Designing a nanobody against a Pseudonocardia zinc ribbon-like protein

The target is a putative RNA-binding Zn ribbon-like protein from Pseudonocardia, possibly just one domain of it. The site combines its N-terminal segment, a largely nonpolar helical patch and neighboring strands bearing charged residues.

Target sequence: MPLPAWVAPDETKPAPMPLLLVQAFVNTFEADSDTDLLREPDSARHWLTAAGLADAATVLGYEELRVAREVRESVRAVLAANAGGPPPGAAVLAPLRAAARASTPLFEIDPIGRVHIEPSPRSGSEIAWTGLLIVIRDAQADGTWQRLKACENHECGWAFYDRSHGRRGRWCEMSGCGNRVKNRNLRARRRA

Starting nanobody: EVQLVESGGGLVQPGGSLRLSCAASDYLYRLNYIGWYRQAPGKGREFVAAIYLGILKSYADSVKGRFTISRDNSKNTVYLQMNSLRAEDTAVYYCAASTKSGPETDYWGQGTQVTVSS

Folding the sequences together gives this model.
């Protein structure tokens, strides 16, 4: 299945849908190019809308985007812990906890009586944190969450899905993330 | 195994409308991701629209504001409402889905032809 356009074009270790949404959200920042799709309102609106996390009613000023970047970095820290890094501390998790407290999940019952959690219909102007958190919770329940990781290279932090046997992968696409960092530095020197 | 059956394709004039349907053989709650892709003659298959978690919707830039994806859980059906059709929308439209369980498996319908021609 071709990847949606809101996924990074050089993505080589994609998570399955819908978990790919969380991966792509974390990867809106790329350390190599110092590119952050959530830095400016226009690029953020484009990406968040394409991914289904925003619509025309969503308020996306600089304060909302600062909060969105903080939530993203909270999630990145959890993914680093999935790769074997330290558990995130309370201060690092605080933005994600605030998003969770603002979330409005509700139960749906399917035709055979199974209970599902879905976002309530949007009544506010906020980014769809409820949907993002339901994706995370479902991935934790089905075991796929532990495969979503952030690269252990402190200068990288790229989110990737570990398909390796035993779930022991610690690095993004390249053989050791050092090669990826070297390639970014080479491109940056050539551009400078 | 999930079977997907598209319907609603046809010939339409530019500026016209069509509604595509994708009927799933299993309950939509088992489909984490369901969407529409299209393939124009001589081109690769491209993303059009998707719905996931029941309400999160994503669209290709080329169709935003003209196409609307929706679902009806009681009928196990996902719809693509296509308005303001253009010649470049001519393609075979495929329904595609993924489930949570087991190895990642993509399910594809057989496709329905949409032709936009004066």
């Amino acid at each position: 299945m071709p990847l949606p356009a809101w996924v990074a074009p050089d993505e080589t270790k994609p998570a399955p849908m819908p978990l790919l949404l969380v991966q792509a959200f974390v990867n809106t920042f790329e350390a190599d190019s110092d590119t952050d799709l959530l830095r400016e309102p226009d690029s953020a609106r484009h990406w968040l809308t394409a991914a289904g996390l925003a619509d025309a009613a969503t308020v996306l000023g600089y304060e909302e985007l600062r909060v969105a970047r903080e939530v993203r970095e909270s999630v990145r820290a959890v993914l680093a812990a999935n790769a074997g890094g330290p558990p995130p501390g309370a201060a690092v998790l605080a933005p994600l906890r605030a998003a969770a407290r603002a979330s409005t999940p509700l139960f749906e019952i399917d035709p055979i009586g199974r209970v599902h959690i879905e976002p309530s219909p949007r009544s506010g102007s906020e980014i769809a944190w409820t949907g993002l958190l339901i994706v995370i919770r479902d991935a934790q329940a089905d075991g796929t969450w532990q495969r979503l990781k952030a690269c252990e290279n402190h200068e990288c932090g790229w989110a990737f899905y570990d398909r390796s046997h035993g779930r022991r992968g610690r690095w993004c696409e390249m053989s050791g993330c050092g090669n990826r960092v070297k390639n970014r530095n080479l491109r940056a020197r050539r551009r400078a | 195994e999930v079977q997907l059956v598209e319907s609603g394709g046809g010939l339409v004039q530019p500026g016209g409308s069509l509604r595509l349907s994708c009927a799933a053989s299993d309950y939509l709650y088992r489909l984490n991701y369901i969407g529409w892709y299209r393939q124009a003659p001589g081109k690769g298959r491209e993303f059009v629209a998707a719905i996931y978690l029941g309400i999160l919707k994503s669209y290709a830039d080329s169709v935003k504001g003209r196409f609307t994806i929706s679902r009806d859980n009681s009928k196990n059906t996902v719809y693509l409402q296509m308005n303001s059709l253009r010649a470049e929308d001519t393609a075979v439209y495929y329904c595609a889905a993924s489930t949570k369980s087991g190895p990642e498996t993509d399910y594809w319908g057989q496709g329905t032809q949409v032709t936009v021609s004066s």

Every structure and binding outcome here is computed, not measured. Numbering runs sequentially along each chain, without an antibody scheme. Mutations are always in the binder, and each variant is built on and compared with the best design so far, called the reference.

1. Binder Tyr27 packs against target Pro111 and Ile112, Tyr29 against Asp110 and His116, and Ser58 hydrogen-bonds to Trp6 and the Ala50 backbone. What follows from Tyr27→Val, Tyr29→Leu and Ser58→Tyr? Prediction: The variant ranks far lower, with no reliable bound arrangement. Lost aromatic surface or crowding at position 58 could be responsible.

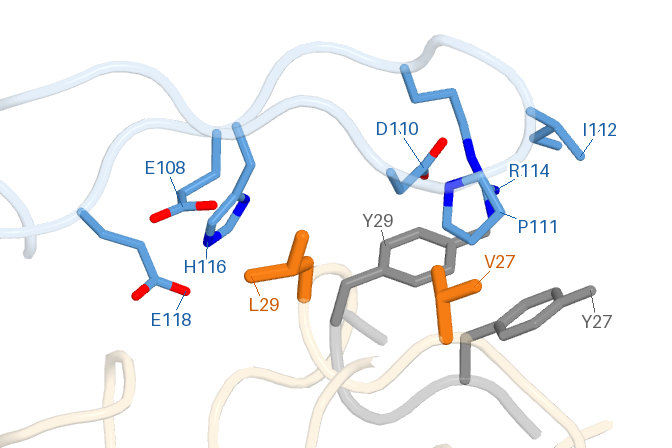
Tyr27→Val and Tyr29→Leu near target Pro111, Ile112 and His116, with old side chains gray, new ones orange and target residues blue. In every panel, a dashed line is a polar contact in that particular model; the text goes by what most predictions agree on, which may be fewer bonds.

2. Binder Tyr52 lies against target Met17 and Leu21 and hydrogen-bonds to the Ala51 backbone, while Ser58 bonds to Trp6 and Ala50. How do Tyr52→Arg and Ser58→Leu fare? Prediction: Predicted binding is much weaker, and the model finds no convincing complex. Arginine probably brings charge into nonpolar surroundings, and leucine has no hydroxyl to replace serine's.

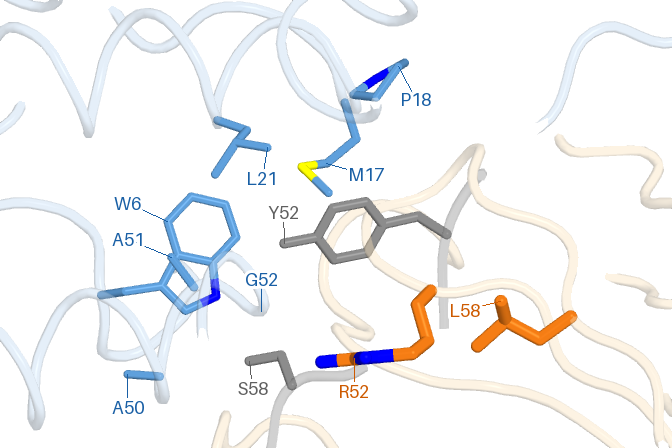
Tyr52→Arg and Ser58→Leu with target Trp6, Met17, Leu21 and Ala50.

3. Binder Tyr29 rests on target Asp110 and His116, and Asp106 touches Met1 and hydrogen-bonds to its backbone. What do Tyr29→Ser and Asp106→Glu do? Prediction: The variant is predicted to bind better and becomes the reference. Ser29 keeps the His116 contact, and Glu106 touches Met1 without the hydrogen bond. Elsewhere, binder Arg45, Tyr52 and Glu104 gain contacts with target Pro2, Pro18 and Tyr161, respectively, suggesting that the whole nanobody settles a little differently.

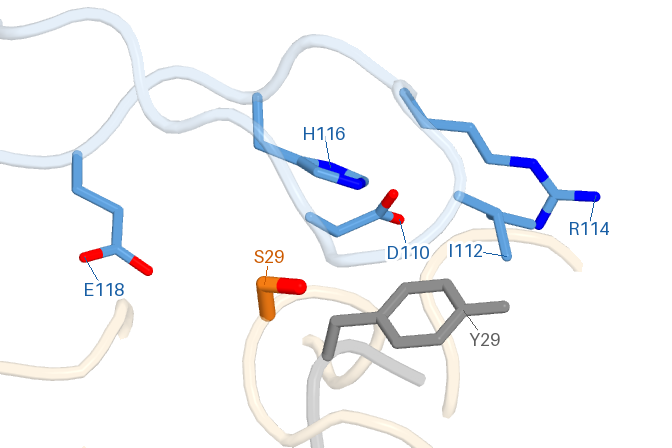
Tyr29→Ser beside target Asp110 and His116.

4. Binder Leu56 contacts target Gly131, and Ser98 only grazes Met17. What is the effect of Leu56→Ile with Ser98→Val? Prediction: The pair is predicted to be deleterious. Ile56 adds target Gly52 and Pro119, and Val98 meets Met1. However, the recently gained contacts with target Pro2 and Pro18 disappear, as does binder Glu104's hydrogen bond to Tyr161, so distant losses may outweigh local gains.

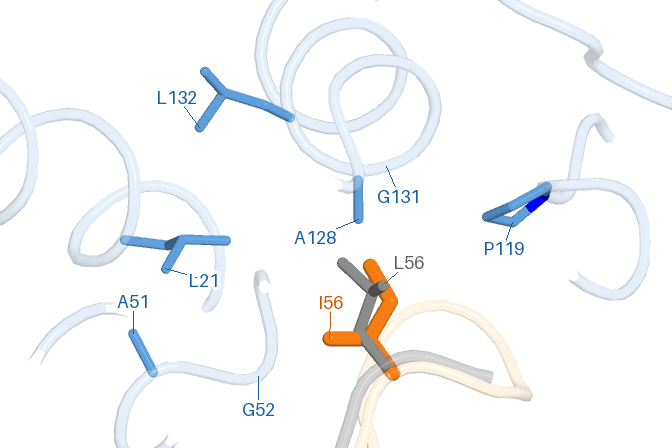
Leu56→Ile near target Gly52, Pro119 and Gly131.

5. Binder Ile34 has no lasting target contact, Leu56 touches target Gly131, and Lys100 skims His116, Asp138 and Asp142. Where do Ile34→Val, Leu56→Ile and Lys100→Tyr lead? Prediction: The variant ranks lower. Val34 stays out of contact, Ile56 again broadens its packing, and Tyr100 lies against target Pro18, Asp138 and Asp142, hydrogen-bonding to Asp138. Yet binder Glu104 leaves target Tyr161, and removing a positive charge near two aspartates may also be costly.

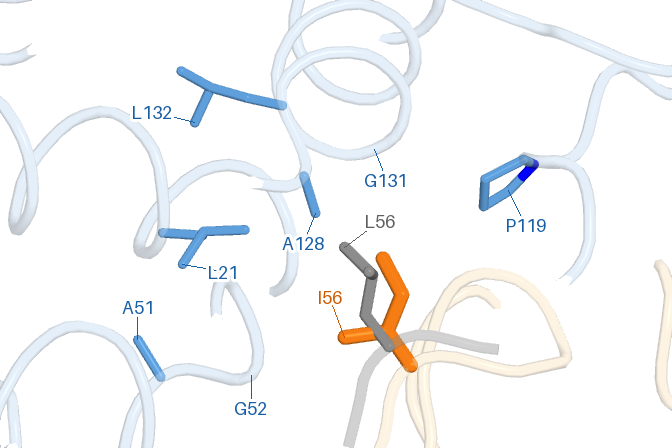
Leu56→Ile among target Leu21, Gly52, Pro119 and Gly131.

6. Binder Asn32 sits against target Pro18, and Lys100 lies loosely by His116, Asp138 and Asp142. What about Asn32→Ser with Lys100→Tyr? Prediction: This variant is predicted to bind worse. Ser32 keeps the Pro18 contact, while Tyr100 packs only against Asp138. Both variants with Tyr100 fall behind, hinting that lysine suits this acidic area better, though neither isolates the mutation.

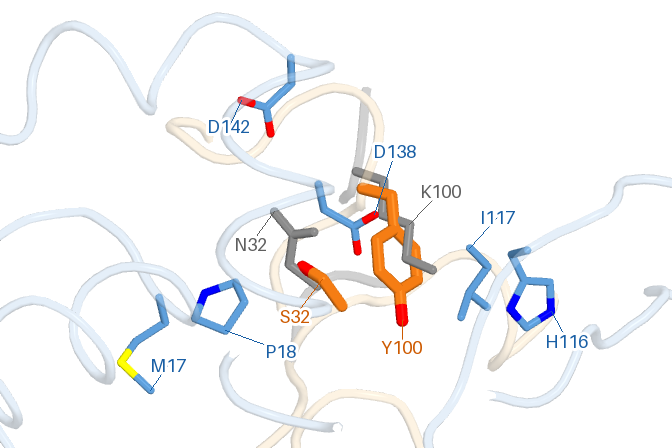
Lys100→Tyr and Asn32→Ser near target Pro18, Asp138 and Asp142.

7. Binder Asn32 contacts target Pro18, Ile55 contacts Pro119, and Ser98 brushes Met17. How do Asn32→Ser, Ile55→Val and Ser98→Val combine? Prediction: The variant is far superior by the score and becomes the reference. Ser32 and Val55 keep their proline partners, and Val98 lightly touches target Met1 and Met17. Binder Lys100 and the Ser29 backbone now hydrogen-bond to target His116, and Glu106 to the Met1 backbone. Smaller side chains at 32 and 55 may allow a closer fit, but no single mutation can take the credit.

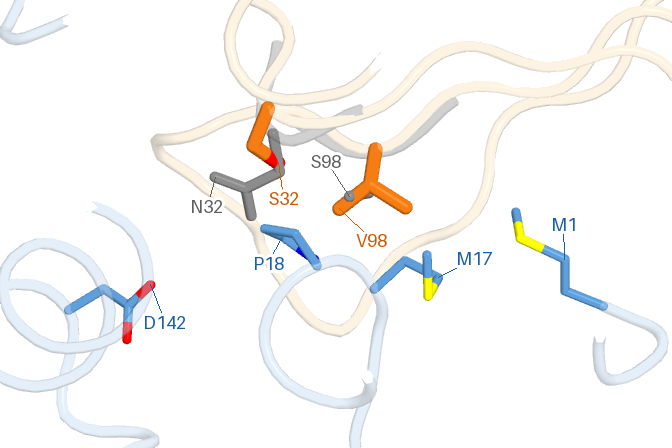
Asn32→Ser and Ser98→Val near target Met1, Met17 and Pro18.

8. Binder Tyr27 covers target Pro111 and Ile112, Tyr52 covers Met17 and Leu21, and Ser58 bonds to Trp6 and Ala50. What happens with Tyr27→Gln, Tyr52→Arg and Ser58→Leu? Prediction: Predicted binding is far weaker, with no dependable placement on the target. The last two mutations already had this effect in variant 2, so little is learned about Gln27.

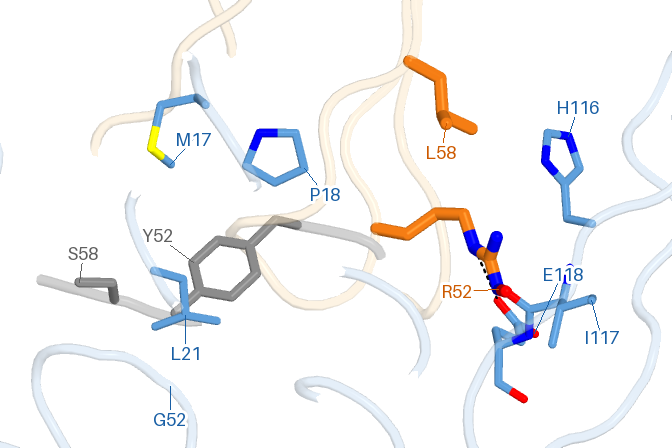
Tyr52→Arg and Ser58→Leu with target Met17, Pro18 and Leu21.

9. Binder Ser32 touches target Pro18, and Leu53 nestles among Pro119, Gly131, Ile134 and Val135. Binder Glu104 hydrogen-bonds to target Tyr161 and forms a salt bridge with Arg163. What do Ser32→Arg, Leu53→Val and Glu104→Met bring? Prediction: The variant is inferior by the score. Arg32 gains a salt bridge to target Asp138, but Val53 retains only Ile134, and Met104 trades both polar partners for Pro16. The new charge pair apparently cannot repay these losses.

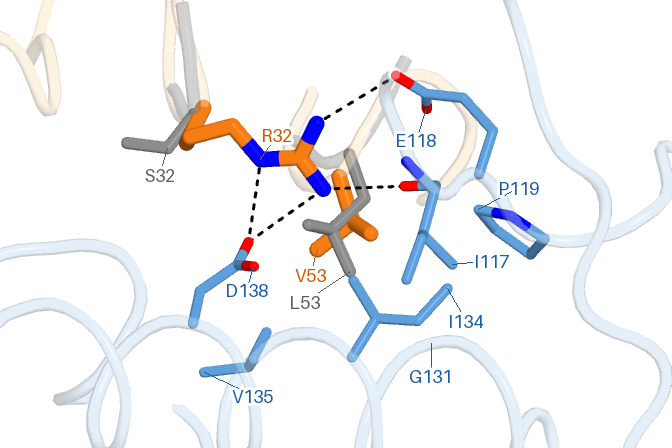
Leu53→Val and Ser32→Arg near target Ile134, Val135 and Asp138.

10. Binder Tyr52 packs against target Met17 and Leu21, and Leu56 against Gly131. How does Tyr52→Ile with Leu56→Ile compare? Prediction: The pair is predicted to be neutral, so the reference stays. Ile52 shifts to target Pro18, while Ile56 takes over Leu21 and adds Gly52, though binder Lys100 loses its bond to His116. This patch seems to accept nonpolar side chains without needing a ring at 52.

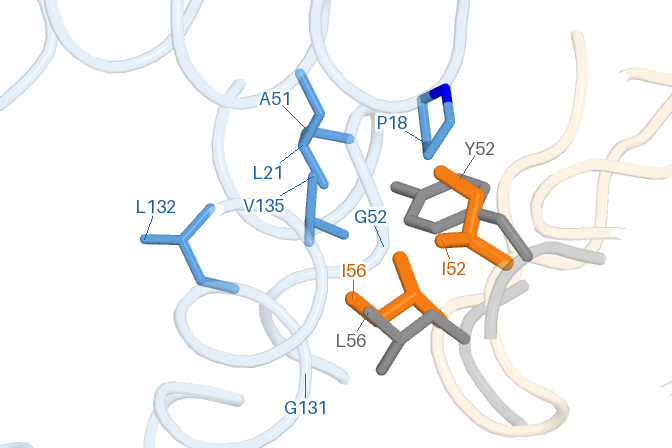
Tyr52→Ile and Leu56→Ile around target Pro18, Leu21, Gly52 and Gly131.

11. Binder Asp26 just reaches target Arg114, Tyr33 lies on Met1 and Met17, and Tyr52 on Met17 and Leu21. What comes of Asp26→Gln, Tyr33→Pro and Tyr52→Lys? Prediction: The variant is predicted to bind much worse, and its position on the target is unresolved. A positive charge at 52 is again suspect, although proline also removes a ring from the methionines and could distort the backbone.

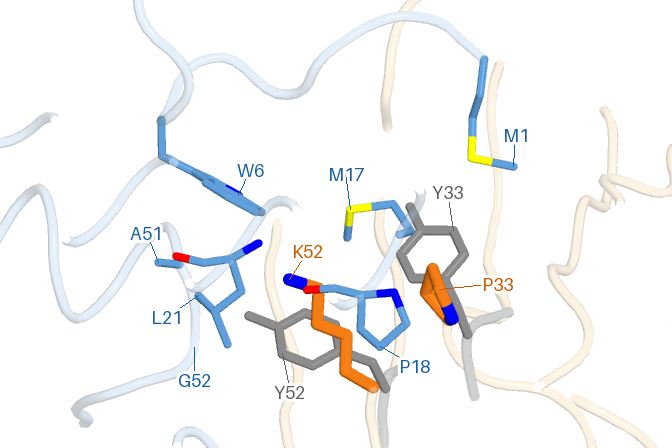
Tyr52→Lys and Tyr33→Pro laid onto the reference's pose, near target Met1, Met17 and Leu21.

12. Binder Tyr27 contacts target Pro111 and Ile112, Tyr59 grazes Ala50, and Pro103 rests on Asp142 and Thr144. What do Tyr27→Phe, Tyr59→Met and Pro103→Ser change? Prediction: Predicted binding is weaker. Phe27 keeps both partners and adds target Asp110, and Met59 remains marginal. Ser103 holds no lasting contact, making it the likeliest cause.

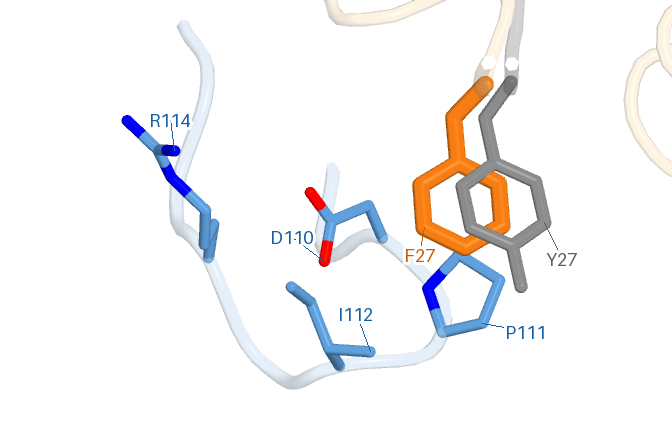
Tyr27→Phe beside target Asp110, Pro111 and Ile112.

13. Binder Ser29 bonds through its backbone to target His116, Arg30 lies against the like-charged Arg114, and Leu53 touches Pro119, Gly131, Ile134 and Val135. How do Ser29→Asp, Arg30→His and Leu53→His perform? Prediction: Together they are predicted to be deleterious. His30 hydrogen-bonds to target Asp110 and His53 to Asp138. But Asp29 loses the His116 bond and approaches target Glu118, whose salt bridge passes from binder Arg71 to Lys100. Repulsion between the acids is a plausible cost.

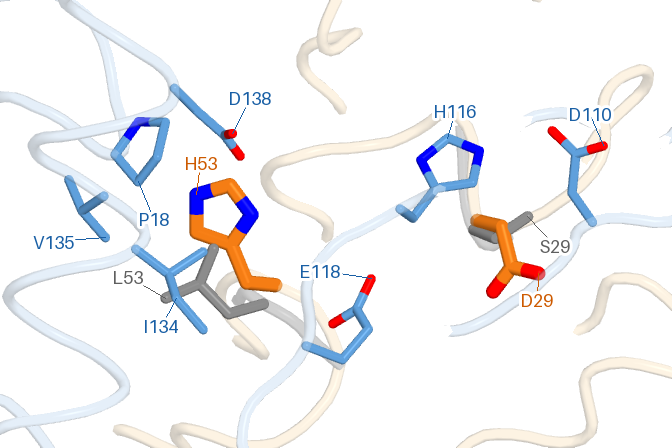
Leu53→His and Ser29→Asp with target Asp110, Glu118, Ile134 and Asp138.

14. Binder Asp26 is at the edge of target Arg114, Ser32 touches Pro18, and Tyr52 contacts Met17 and Leu21. What results from Asp26→Glu, Ser32→Pro and Tyr52→Val? Prediction: The variant ranks about level and is not carried forward. Glu26 forms a salt bridge with Arg114, Pro32 stays on Pro18, and Val52 makes only glancing contacts. Binder Ser29 and Lys100 lose their bonds to target His116, perhaps cancelling the gain.

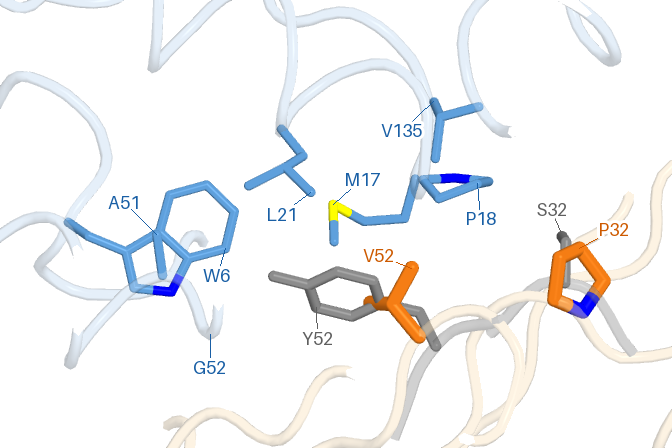
Tyr52→Val and Ser32→Pro near target Met17, Pro18 and Val135.

15. Binder Tyr52 contacts target Met17 and Leu21, Leu56 contacts Gly131, and Gly102 has no regular partner. What follows from Tyr52→Ile, Leu56→Ile and Gly102→Asn? Prediction: The variant ranks higher and becomes the reference. The isoleucines pack as in variant 10, so Asn102 makes the difference in this background, despite having no steady contact itself. It may stabilize the CDR3 loop, since binder Lys100 now keeps its bond to target His116 and Glu104 its packing against Tyr161.

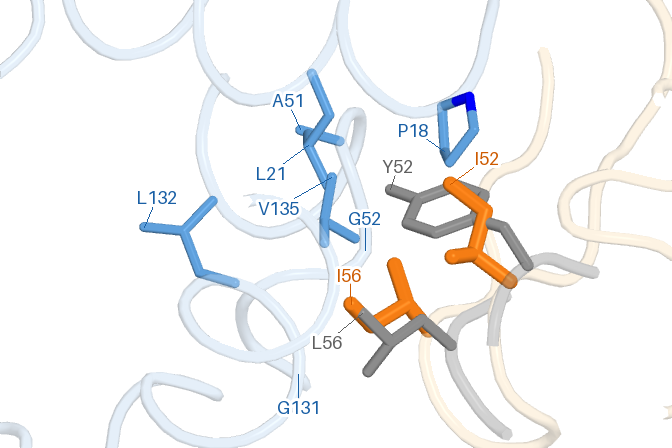
Tyr52→Ile and Leu56→Ile with target Pro18, Leu21, Gly52 and Gly131.

16. Binder Leu53 meets target Pro119, Gly131 and Ile134, and Pro103 meets Asp142 and Thr144. What is the effect of Leu53→Val and Pro103→Ala? Prediction: Predicted binding is essentially unchanged, and the reference stands. Val53 exchanges Pro119 for target Val135, while Ala103 touches Pro16 and bonds through its backbone to Asp142. Valine can evidently fit here, suggesting that the setback in variant 9 depended on its companions or background.

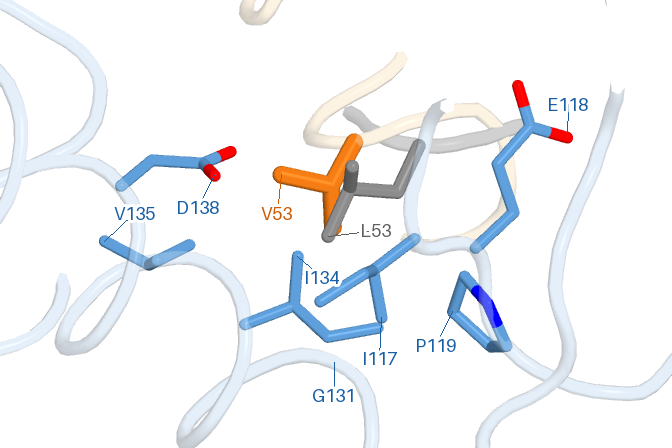
Leu53→Val beside target Gly131, Ile134 and Val135.

17. Binder Ser29 touches and bonds to target His116, Asn102 has no steady partner, and Glu106 bonds to the Met1 backbone. How do Ser29→Tyr, Asn102→Lys and Glu106→Asp fare? Prediction: The set is predicted to be neutral and is not kept. Tyr29 spreads across target Glu108, Asp110, His116 and Glu118 while preserving the backbone bond, Lys102 stays out of contact, and Asp106 holds Met1. Undoing the mutations of variant 3 has no net cost here, so their benefit may depend on context.

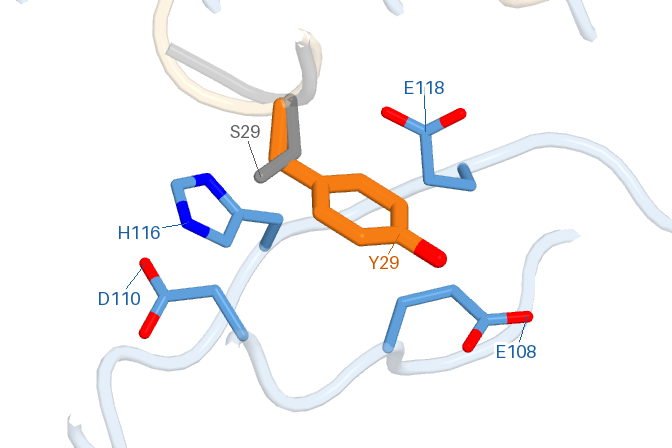
Ser29→Tyr near target Glu108, Asp110, His116 and Glu118.

18. Binder Leu31 and Thr99 make no lasting target contact, and Lys57 skims target Thr49 and Gly52. What do Leu31→Tyr, Lys57→Ile and Thr99→Ser do? Prediction: The variant ranks about the same, leaving the reference in place. The new residues are just as peripheral as the old, which probably explains the result.

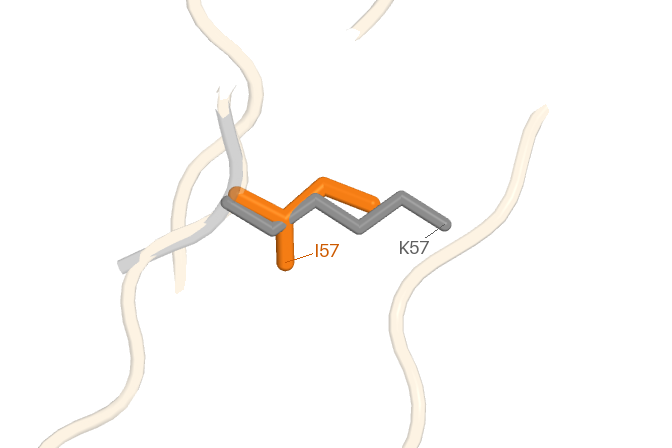
Lys57→Ile, with no target residue close enough to be drawn.

The best design is variant 15, which has a confidently modelled interface and is predicted to bind far better than the start. It carries Tyr29→Ser, Asn32→Ser, Tyr52→Ile, Ile55→Val, Leu56→Ile, Ser98→Val, Gly102→Asn and Asp106→Glu.

Final nanobody: EVQLVESGGGLVQPGGSLRLSCAASDYLSRLSYIGWYRQAPGKGREFVAAIILGVIKSYADSVKGRFTISRDNSKNTVYLQMNSLRAEDTAVYYCAAVTKSNPETEYWGQGTQVTVSS

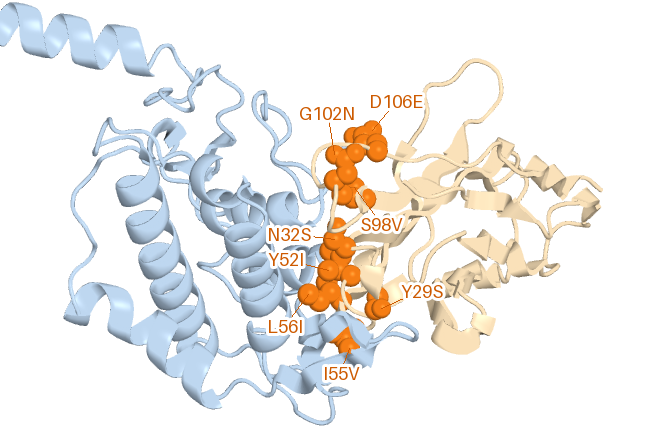
The final complex, with the target pale blue, the binder pale orange and side chains that differ from the start as orange spheres.

The predictions favor nonpolar side chains at binder positions 52, 53, 55 and 56, covering target Pro18, Leu21, Pro119, Gly131 and Ile134, with a small residue at 32. Binder Tyr33, Tyr37 and Trp108 enclose the target's N-terminal segment, and Tyr27 covers Pro111 and Ile112. Around this packing, the favored designs keep binder Ser58 bonded to target Trp6 and Ala50, Lys100 and the position 29 backbone to His116, Arg71 to Glu118, Glu104 to Tyr161 and Arg163, and an acid at 106 to Met1. Asparagine at 102 appears to help indirectly.

The predictions argue most strongly against a positive charge at 52 or a bulky residue at 58, and less strongly against Tyr100, Asp29, Ser103 and Met104, although each was tested only alongside other mutations. An extra contact is not expected to help when it costs established ones elsewhere.